# Fitting a helical minibinder to a Nocardia DUF3558 protein

How can a binder cover exposed hydrophobic side chains while accommodating the charges around them? The DUF3558 domain-containing protein from Nocardia poses this problem with a sheet of aromatic and aliphatic residues bordered by acidic and basic groups.

Target sequence: MRGPVRAFAAVFALSVLTGCAVDLPGRSETRGGSPTAATQFDRLLRECEAVTETQIMEAVGGAGFPESYFHGAVCMWKVPATGGMVDVTFAWFENGTLGHEQQTARELGYEITPVTVQGATGFSQRRPGTPAACGLAAAWDGVITWWIQGTADPCETARTLMELTLERNV

Starting 75-residue minibinder: NKEVEKMIKRGKKSVKKIIKAIKEVDEIIDELEEEKDDDDEEIKELIEEFEDIRMFLLVVLEYTKHLIYSLEKLR

This is the structural model for those sequences.
Amino acid sequence: MRGPVRAFAAVFALSVLTGCAVDLPGRSETRGGSPTAATQFDRLLRECEAVTETQIMEAVGGAGFPESYFHGAVCMWKVPATGGMVDVTFAWFENGTLGHEQQTARELGYEITPVTVQGATGFSQRRPGTPAACGLAAAWDGVITWWIQGTADPCETARTLMELTLERNV
Amino acid sequence: NKEVEKMIKRGKKSVKKIIKAIKEVDEIIDELEEEKDDDDEEIKELIEEFEDIRMFLLVVLEYTKHLIYSLEKLR
Repeated sequence: MRGPVRAFAAVFALSVLTGCAVDLPGRSETRGGSPTAATQFDRLLRECEAVTETQIMEAVGGAGFPESYFHGAVCMWKVPATGGMVDVTFAWFENGTLGHEQQTARELGYEITPVTVQGATGFSQRRPGTPAACGLAAAWDGVITWWIQGTADPCETARTLMELTLERNV
Repeated sequence: NKEVEKMIKRGKKSVKKIIKAIKEVDEIIDELEEEKDDDDEEIKELIEEFEDIRMFLLVVLEYTKHLIYSLEKLR
């Protein structure tokens, strides 16, 4: 069931994202002249370039070419590695707060662990009992998040990527 | 603005539904792991497939939260 489920999920995700983005007024910067809208577009481009694909491969112990999926403020990579596929997701919420992210983690029932990364306050979250995935959030001009699934220590993988992100943008 | 507040409320309701879906997938993974022994390739593959679905749901959750944050700026 590996192929059909993954192919179906990928196609479904693209269709959903495309459908939800219907009627974006095009690319005109004159759609309201909003400084917030222009800043958001610049940040989107920079956010998916917060780290290089080489840095992602090295952080996860990758053995093959990453497959990347970028849409809006969310960037996702699927990286072949010796232990299987690794899922890497990055997001930067300019209007986010650690409080909002912690509330989501509590609603999910995940364990929250306070952390500090490069001087930035944050937390990591994971499902109790199994370390298959870990999400790390840090306060920096809003909130930056990394979700890692499939490495031996996904919280440490997330911390490594957060360090690289903050070094580039601090 | 009444319309923006209504959209924010709908968005937050959508977030709660996505969170519930993730929790149901987490429960399925837990149940499969309790049934797994070292030799069960079919259970191992099912766990991996549900873990992939969970990651897609987390991406959808992140996107939905981003859009709600954008709506909140219009207040």

Every structure and binding outcome here is computed rather than measured.

Initially, the binder's first helix meets target Glu107, Leu108, Tyr110 and Arg127, while its second crosses the sheet over target Thr89, Phe93 and Trp147. Each variant is built on the incumbent, the best design so far. Both chains have a Tyr69.

## H66I/Y69V

What happens to binding when H66I/Y69V is introduced? Predicted binding decreases, so the starting design stays.

Binder Ile66 keeps histidine's contacts with target Ala73 and Phe93. Val69 still touches target Asn95 but loses tyrosine's packing against Phe93 and Gly96 and its hydrogen bond to Glu101. The missing phenol is the likelier cause, though the pose also shifts.

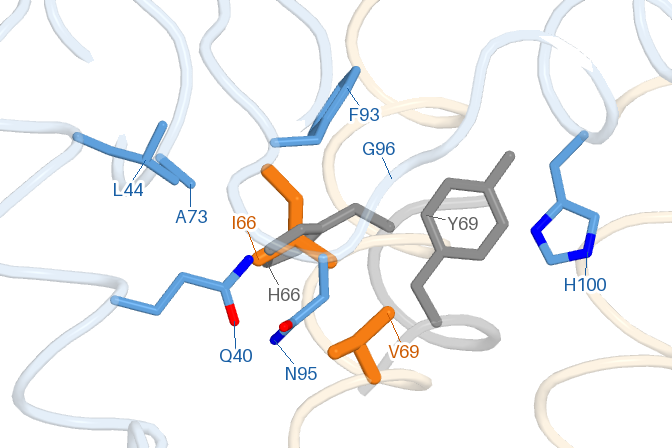
H66I/Y69V near target Ala73, Phe93 and Asn95, with old side chains gray, new ones orange and target residues blue. Each close-up shows one of several predicted models, with close polar atoms joined by dashes; the text counts only contacts that most of the models share.

## E45D/L58G

Does E45D/L58G make the binder stickier? No, it is predicted to be less sticky and is dropped.

Binder position 45 has no lasting target contact either way. Gly58 gives up leucine's contact with target Trp147, and the binder moves. Glycine may both leave a gap and loosen the second helix.

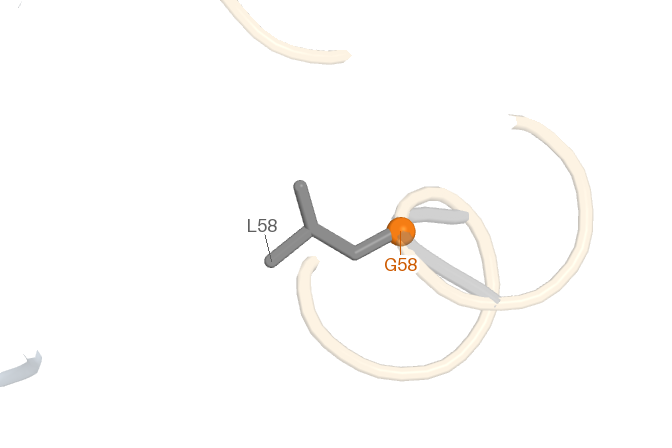
L58G, with the old binder laid onto the new pose.

## E33H/K73L

Which binds more tightly, E33H/K73L or the incumbent? Neither: they look equivalent in the model, and the incumbent stays.

Binder Glu33 only grazes target Arg127 and Thr130, so histidine has little to lose. Leu73 has less contact with target Asn95 than lysine does. Gains in the shifted pose, including a salt bridge from binder Asp52 to target Lys78, may compensate.

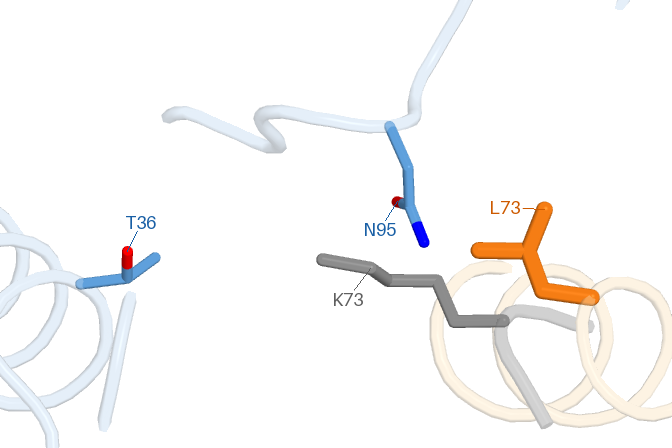
K73L beside target Thr36 and Asn95.

## I19H/E51Q

How does binding respond to I19H/E51Q? It is predicted to fall sharply, and neither change is kept.

In the incumbent, binder Ile19 rests against target Glu107 and Leu108, and binder Glu51 makes a backbone hydrogen bond to target Gln149. The variant cannot be placed reliably, so its contacts offer no explanation.

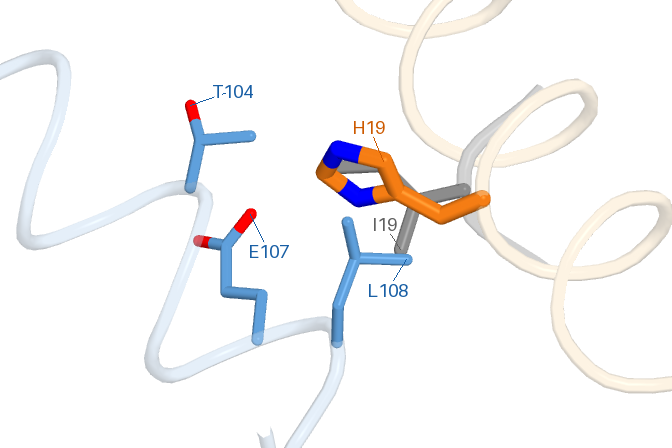
I19H with target Thr104, Glu107 and Leu108.

## M55E/K65A

Is the binder stickier with M55E/K65A? No, it is modelled as far less sticky and is discarded.

No dependable pose emerges. Binder Met55 lies against target Asp87 and Gln149, where glutamate would plausibly be repelled by the aspartate. Alanine also cannot replace binder Lys65's salt bridge to target Glu101. Either change could be responsible.

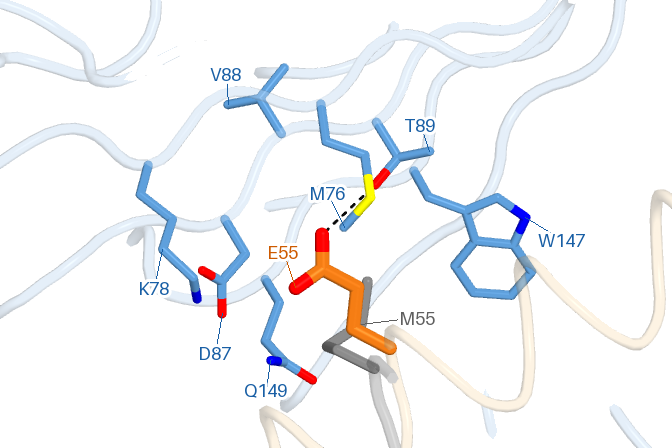
M55E amid target Met76, Lys78, Asp87 and Gln149.

## I19Q/E49D

Between I19Q/E49D and the incumbent, which holds tighter? The incumbent does, by prediction, and remains.

Binder Gln19 keeps isoleucine's contacts with target Glu107 and Leu108 and adds a hydrogen bond to the Thr104 backbone. Binder position 49 stays out of steady contact. The contacts do not explain the loss, though partly burying an amide can cost more than its hydrogen bond repays.

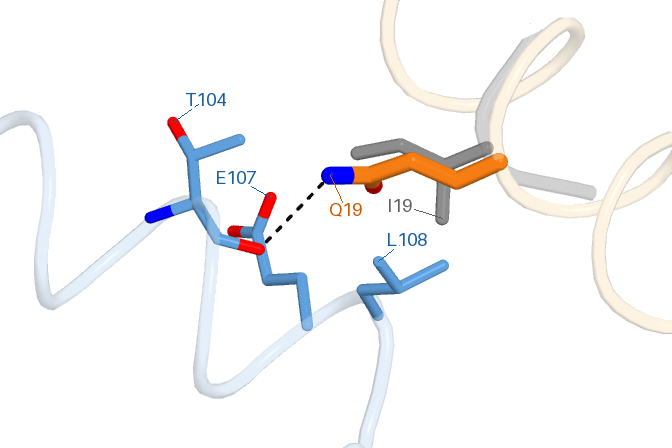
I19Q beside target Thr104, Glu107 and Leu108.

## D26I/Y69Q

What does D26I/Y69Q do to binding? Computed binding drops steeply, so the incumbent stands.

Binder Asp26 forms a salt bridge with target Arg127 and a hydrogen bond with Tyr110, neither of which isoleucine can supply. Binder Gln69 merely brushes the target, losing tyrosine's hold on Phe93 and Glu101. Weakening both ends of the interface may explain the large drop.

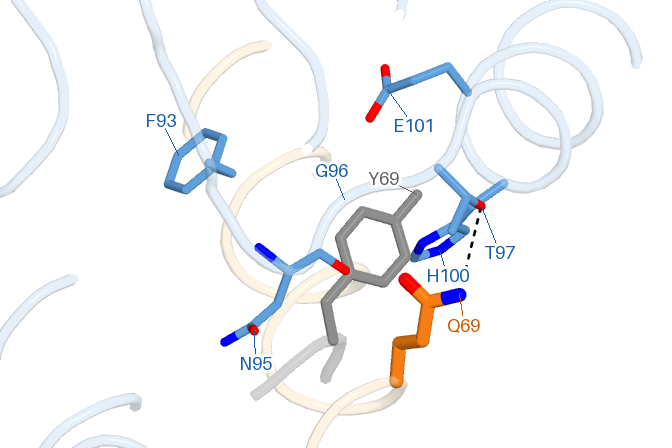
Y69Q near target Phe93, Asn95, Gly96 and Glu101.

## I19N/L58F

Does I19N/L58F make a stickier binder? Yes, it is predicted to be stickier and becomes the incumbent.

Binder Phe58 reaches target Thr89 as well as leucine's partner Trp147, suggesting that a broad ring covers the sheet better. Binder Asn19 leaves target Glu107, keeps Leu108 and hydrogen-bonds to Tyr110. The pose shifts, pairing binder Lys12 with target Glu107 and binder Asp52 with target Lys78. Neither change can be credited alone.

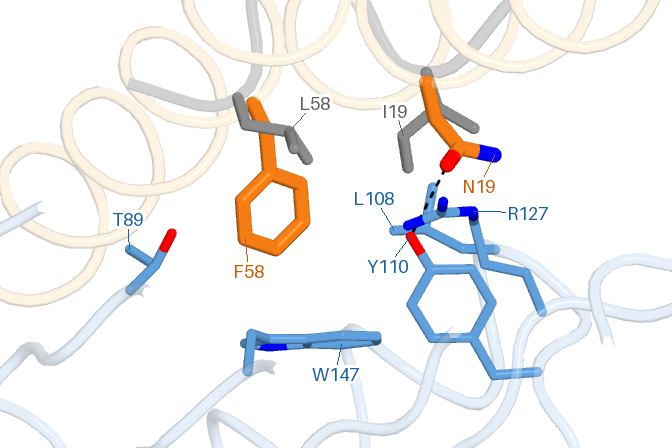
I19N/L58F with target Thr89, Leu108, Tyr110 and Trp147, the old binder laid onto the new pose.

## H66W/Y69R

Which grips more tightly, H66W/Y69R or the incumbent? The incumbent, by a wide predicted margin, so it stays.

Binder Trp66 retains target Phe93 but loses Ala73. Binder Arg69 hydrogen-bonds to target Thr104 and the His100 backbone, yet lacks tyrosine's contacts with Phe93, Gly96 and Glu101. Polar contacts apparently do not make up for the lost packing.

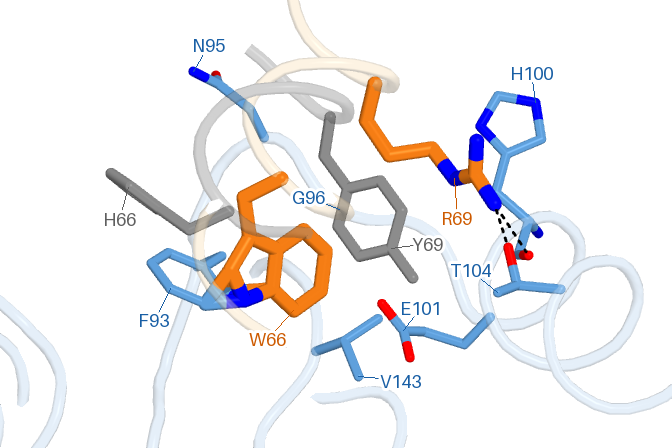
H66W/Y69R among target Phe93, His100, Glu101 and Thr104.

## M55F/Y63I

What happens to binding with M55F/Y63I? Predicted binding stays about level, and the pair is not adopted.

Binder Phe55 keeps methionine's contacts with target Met76, Lys78 and Asp87 but misses target Tyr69. Binder Ile63 keeps target His71 and Val74 while losing Gly72. Both changes may be neutral, or their effects may cancel.

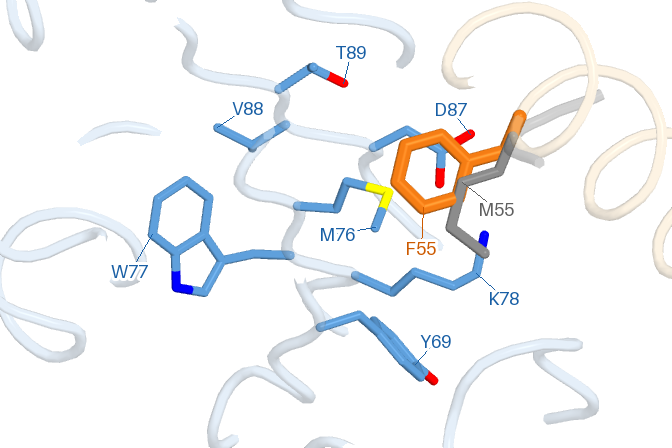
M55F near target Tyr69, Met76, Lys78 and Asp87.

## V59M/Y63M

Will V59M/Y63M make the binder stickier? Yes, according to the model, and both changes carry forward.

Binder Met59 keeps target Met76 and trades valine's contact with Val74 for target Tyr69 and His71. Binder Met63 still covers target His71 and Val74, though not Gly72. Flexible nonpolar chains may mould well to this part of the sheet.

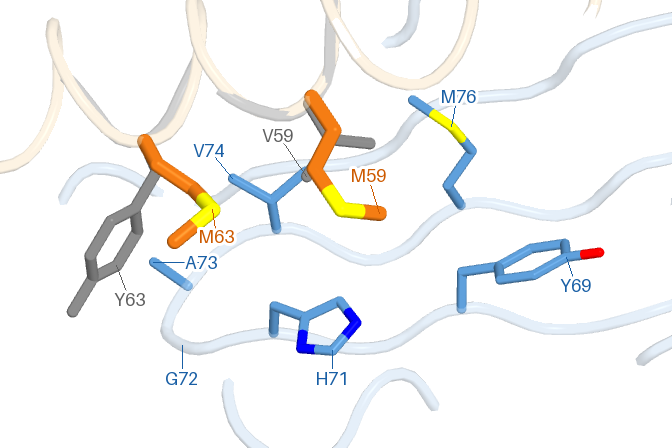
V59M/Y63M against target Tyr69, His71, Val74 and Met76.

## I22L/F58I

Is I22L/F58I or the incumbent the tighter binder? The prediction favors the incumbent, which is retained.

Binder position 22 loses only a glancing contact with target Arg127. Binder Ile58 touches target Met76 and Thr89 but no longer Trp147. As with glycine here, losing the tryptophan is the likely cost.

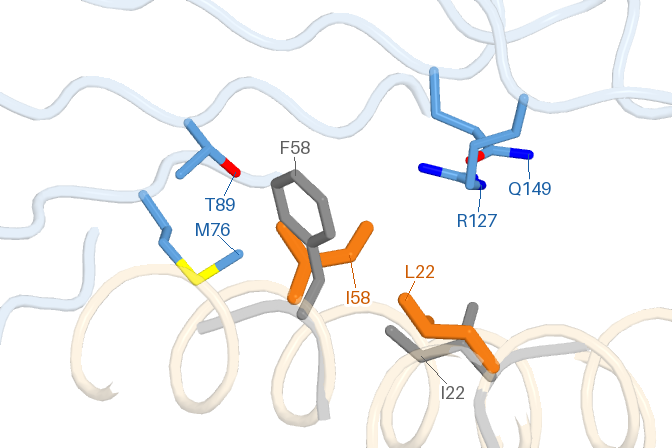
I22L/F58I with target Met76, Thr89 and Arg127, the old binder laid onto the new pose.

## K12L/E62A

If K12L/E62A goes in, how does binding move? It is expected to stay put, so the incumbent continues.

Binder Leu12 forfeits the salt bridge to target Glu107, but binder Lys16 takes it over. Binder Ala62 keeps target Val74 and loses Phe93, while removing a negative charge near target Glu101. These trades plausibly balance.

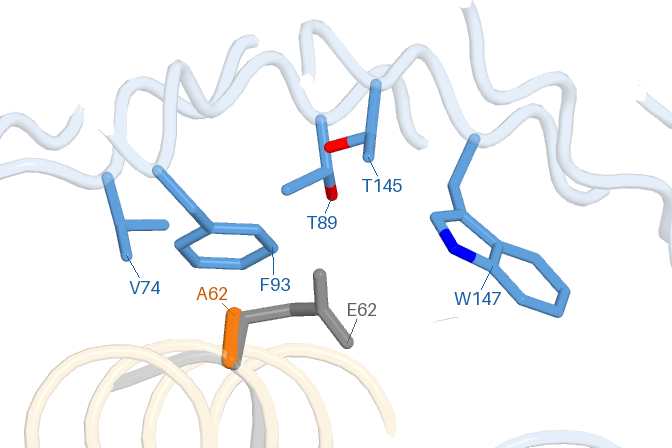
E62A near target Val74, Phe93 and Trp147.

## M55F/E72Q

Does M55F/E72Q add stickiness? Yes, predicted binding improves, making this variant the incumbent.

Binder Phe55 now preserves methionine's partners, including target Tyr69, and adds Trp77. Binder Gln72 touches target His100 just as glutamate does. M55F brings no gain in its earlier pairing with Y63I, so the benefit may depend on the neighboring methionines or on neutralizing position 72.

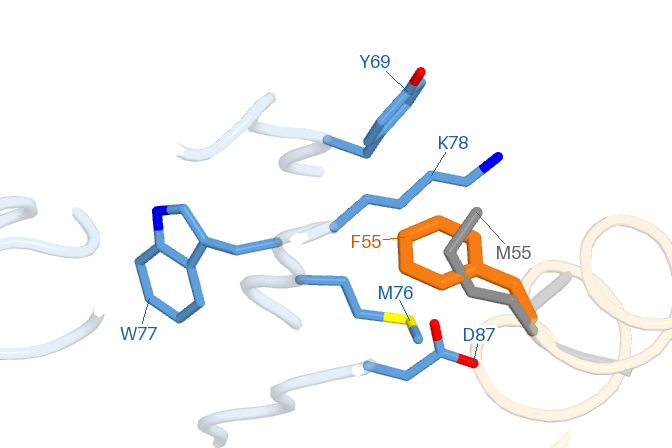
M55F against target Tyr69, Met76, Trp77, Lys78 and Asp87.

## N19L/F56Y

Set N19L/F56Y against the incumbent: which binds more tightly? The incumbent is predicted to bind far more tightly and stays.

Binder Leu19 lies against target Thr104, Glu107 and Leu108, abandoning asparagine's hydrogen bond to Tyr110. Binder Tyr56 only skims target Tyr69, where phenylalanine sits in steady contact. Both losses may matter.

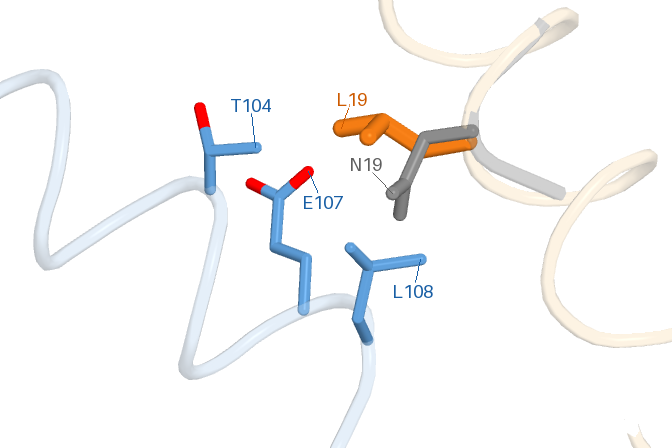
N19L with target Thr104, Glu107 and Leu108, the old binder laid onto the new pose.

## N19M/Y69Q

What becomes of binding after N19M/Y69Q? Modelled binding falls greatly, and the variant is set aside.

Like leucine, binder Met19 loses target Tyr110. Binder Gln69 touches target Phe93 and bonds to the Asn95 backbone, but surrenders tyrosine's hydrogen bonds to His100, Glu101 and Thr104. The pose also shifts, separating binder Lys12 from target Glu107, so the damage is probably spread out.

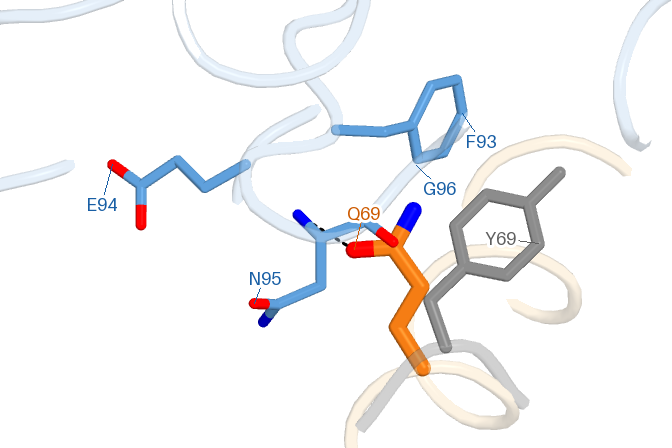
Y69Q near target Phe93, Asn95 and Gly96, the old binder laid onto the new pose.

## R54A/E62T

Does R54A/E62T leave the binder stickier? No, it is predicted to be about equally sticky and is not kept.

Binder Ala54 loses arginine's contact with target Gln149. Binder Thr62 maintains packing against target Val74 and Phe93 without placing an acid near Glu101. A small loss may offset a small relief.

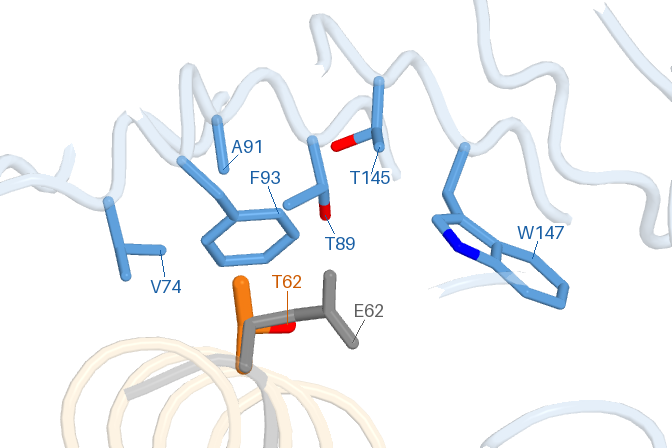
E62T near target Val74, Phe93 and Trp147.

## The resulting design

The best design carries I19N/M55F/L58F/V59M/Y63M/E72Q and is predicted to bind far better than the start, with a confidently modelled interface.

Final sequence: NKEVEKMIKRGKKSVKKINKAIKEVDEIIDELEEEKDDDDEEIKELIEEFEDIRFFLFMVLEMTKHLIYSLQKLR

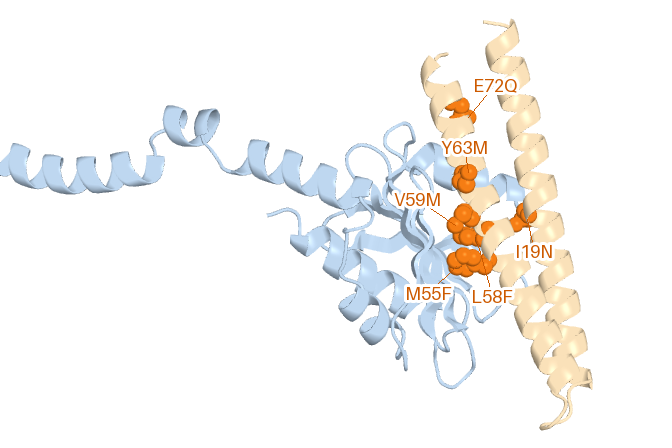
The final complex, with the target pale blue, the binder pale orange and side chains that differ from the start as orange spheres.

## What this target wants

Because the changes come in pairs, preferences at single positions are inferences. Along the binder's second helix, the predictions favor a broad nonpolar face: Phe58 on target Trp147 and Thr89, with binder Phe55, Phe56, Met59 and Met63 covering the region around target Tyr69, Val74 and Met76. They also favor tyrosine at binder position 69, which combines packing on target Phe93 with hydrogen bonds to Glu101 and Thr104.

Around that face, they favor matched polar partners: binder Asn19 for target Tyr110, binder Asp26 for target Arg127, and binder Lys65 for target Glu101. Binder positions 12, 33, 54, 62 and 73 appear more tolerant.

The predictions argue against replacing binder Tyr69, losing position 58's reach to target Trp147, putting an acid at 55, or exchanging Asn19 or Asp26 for a nonpolar side chain.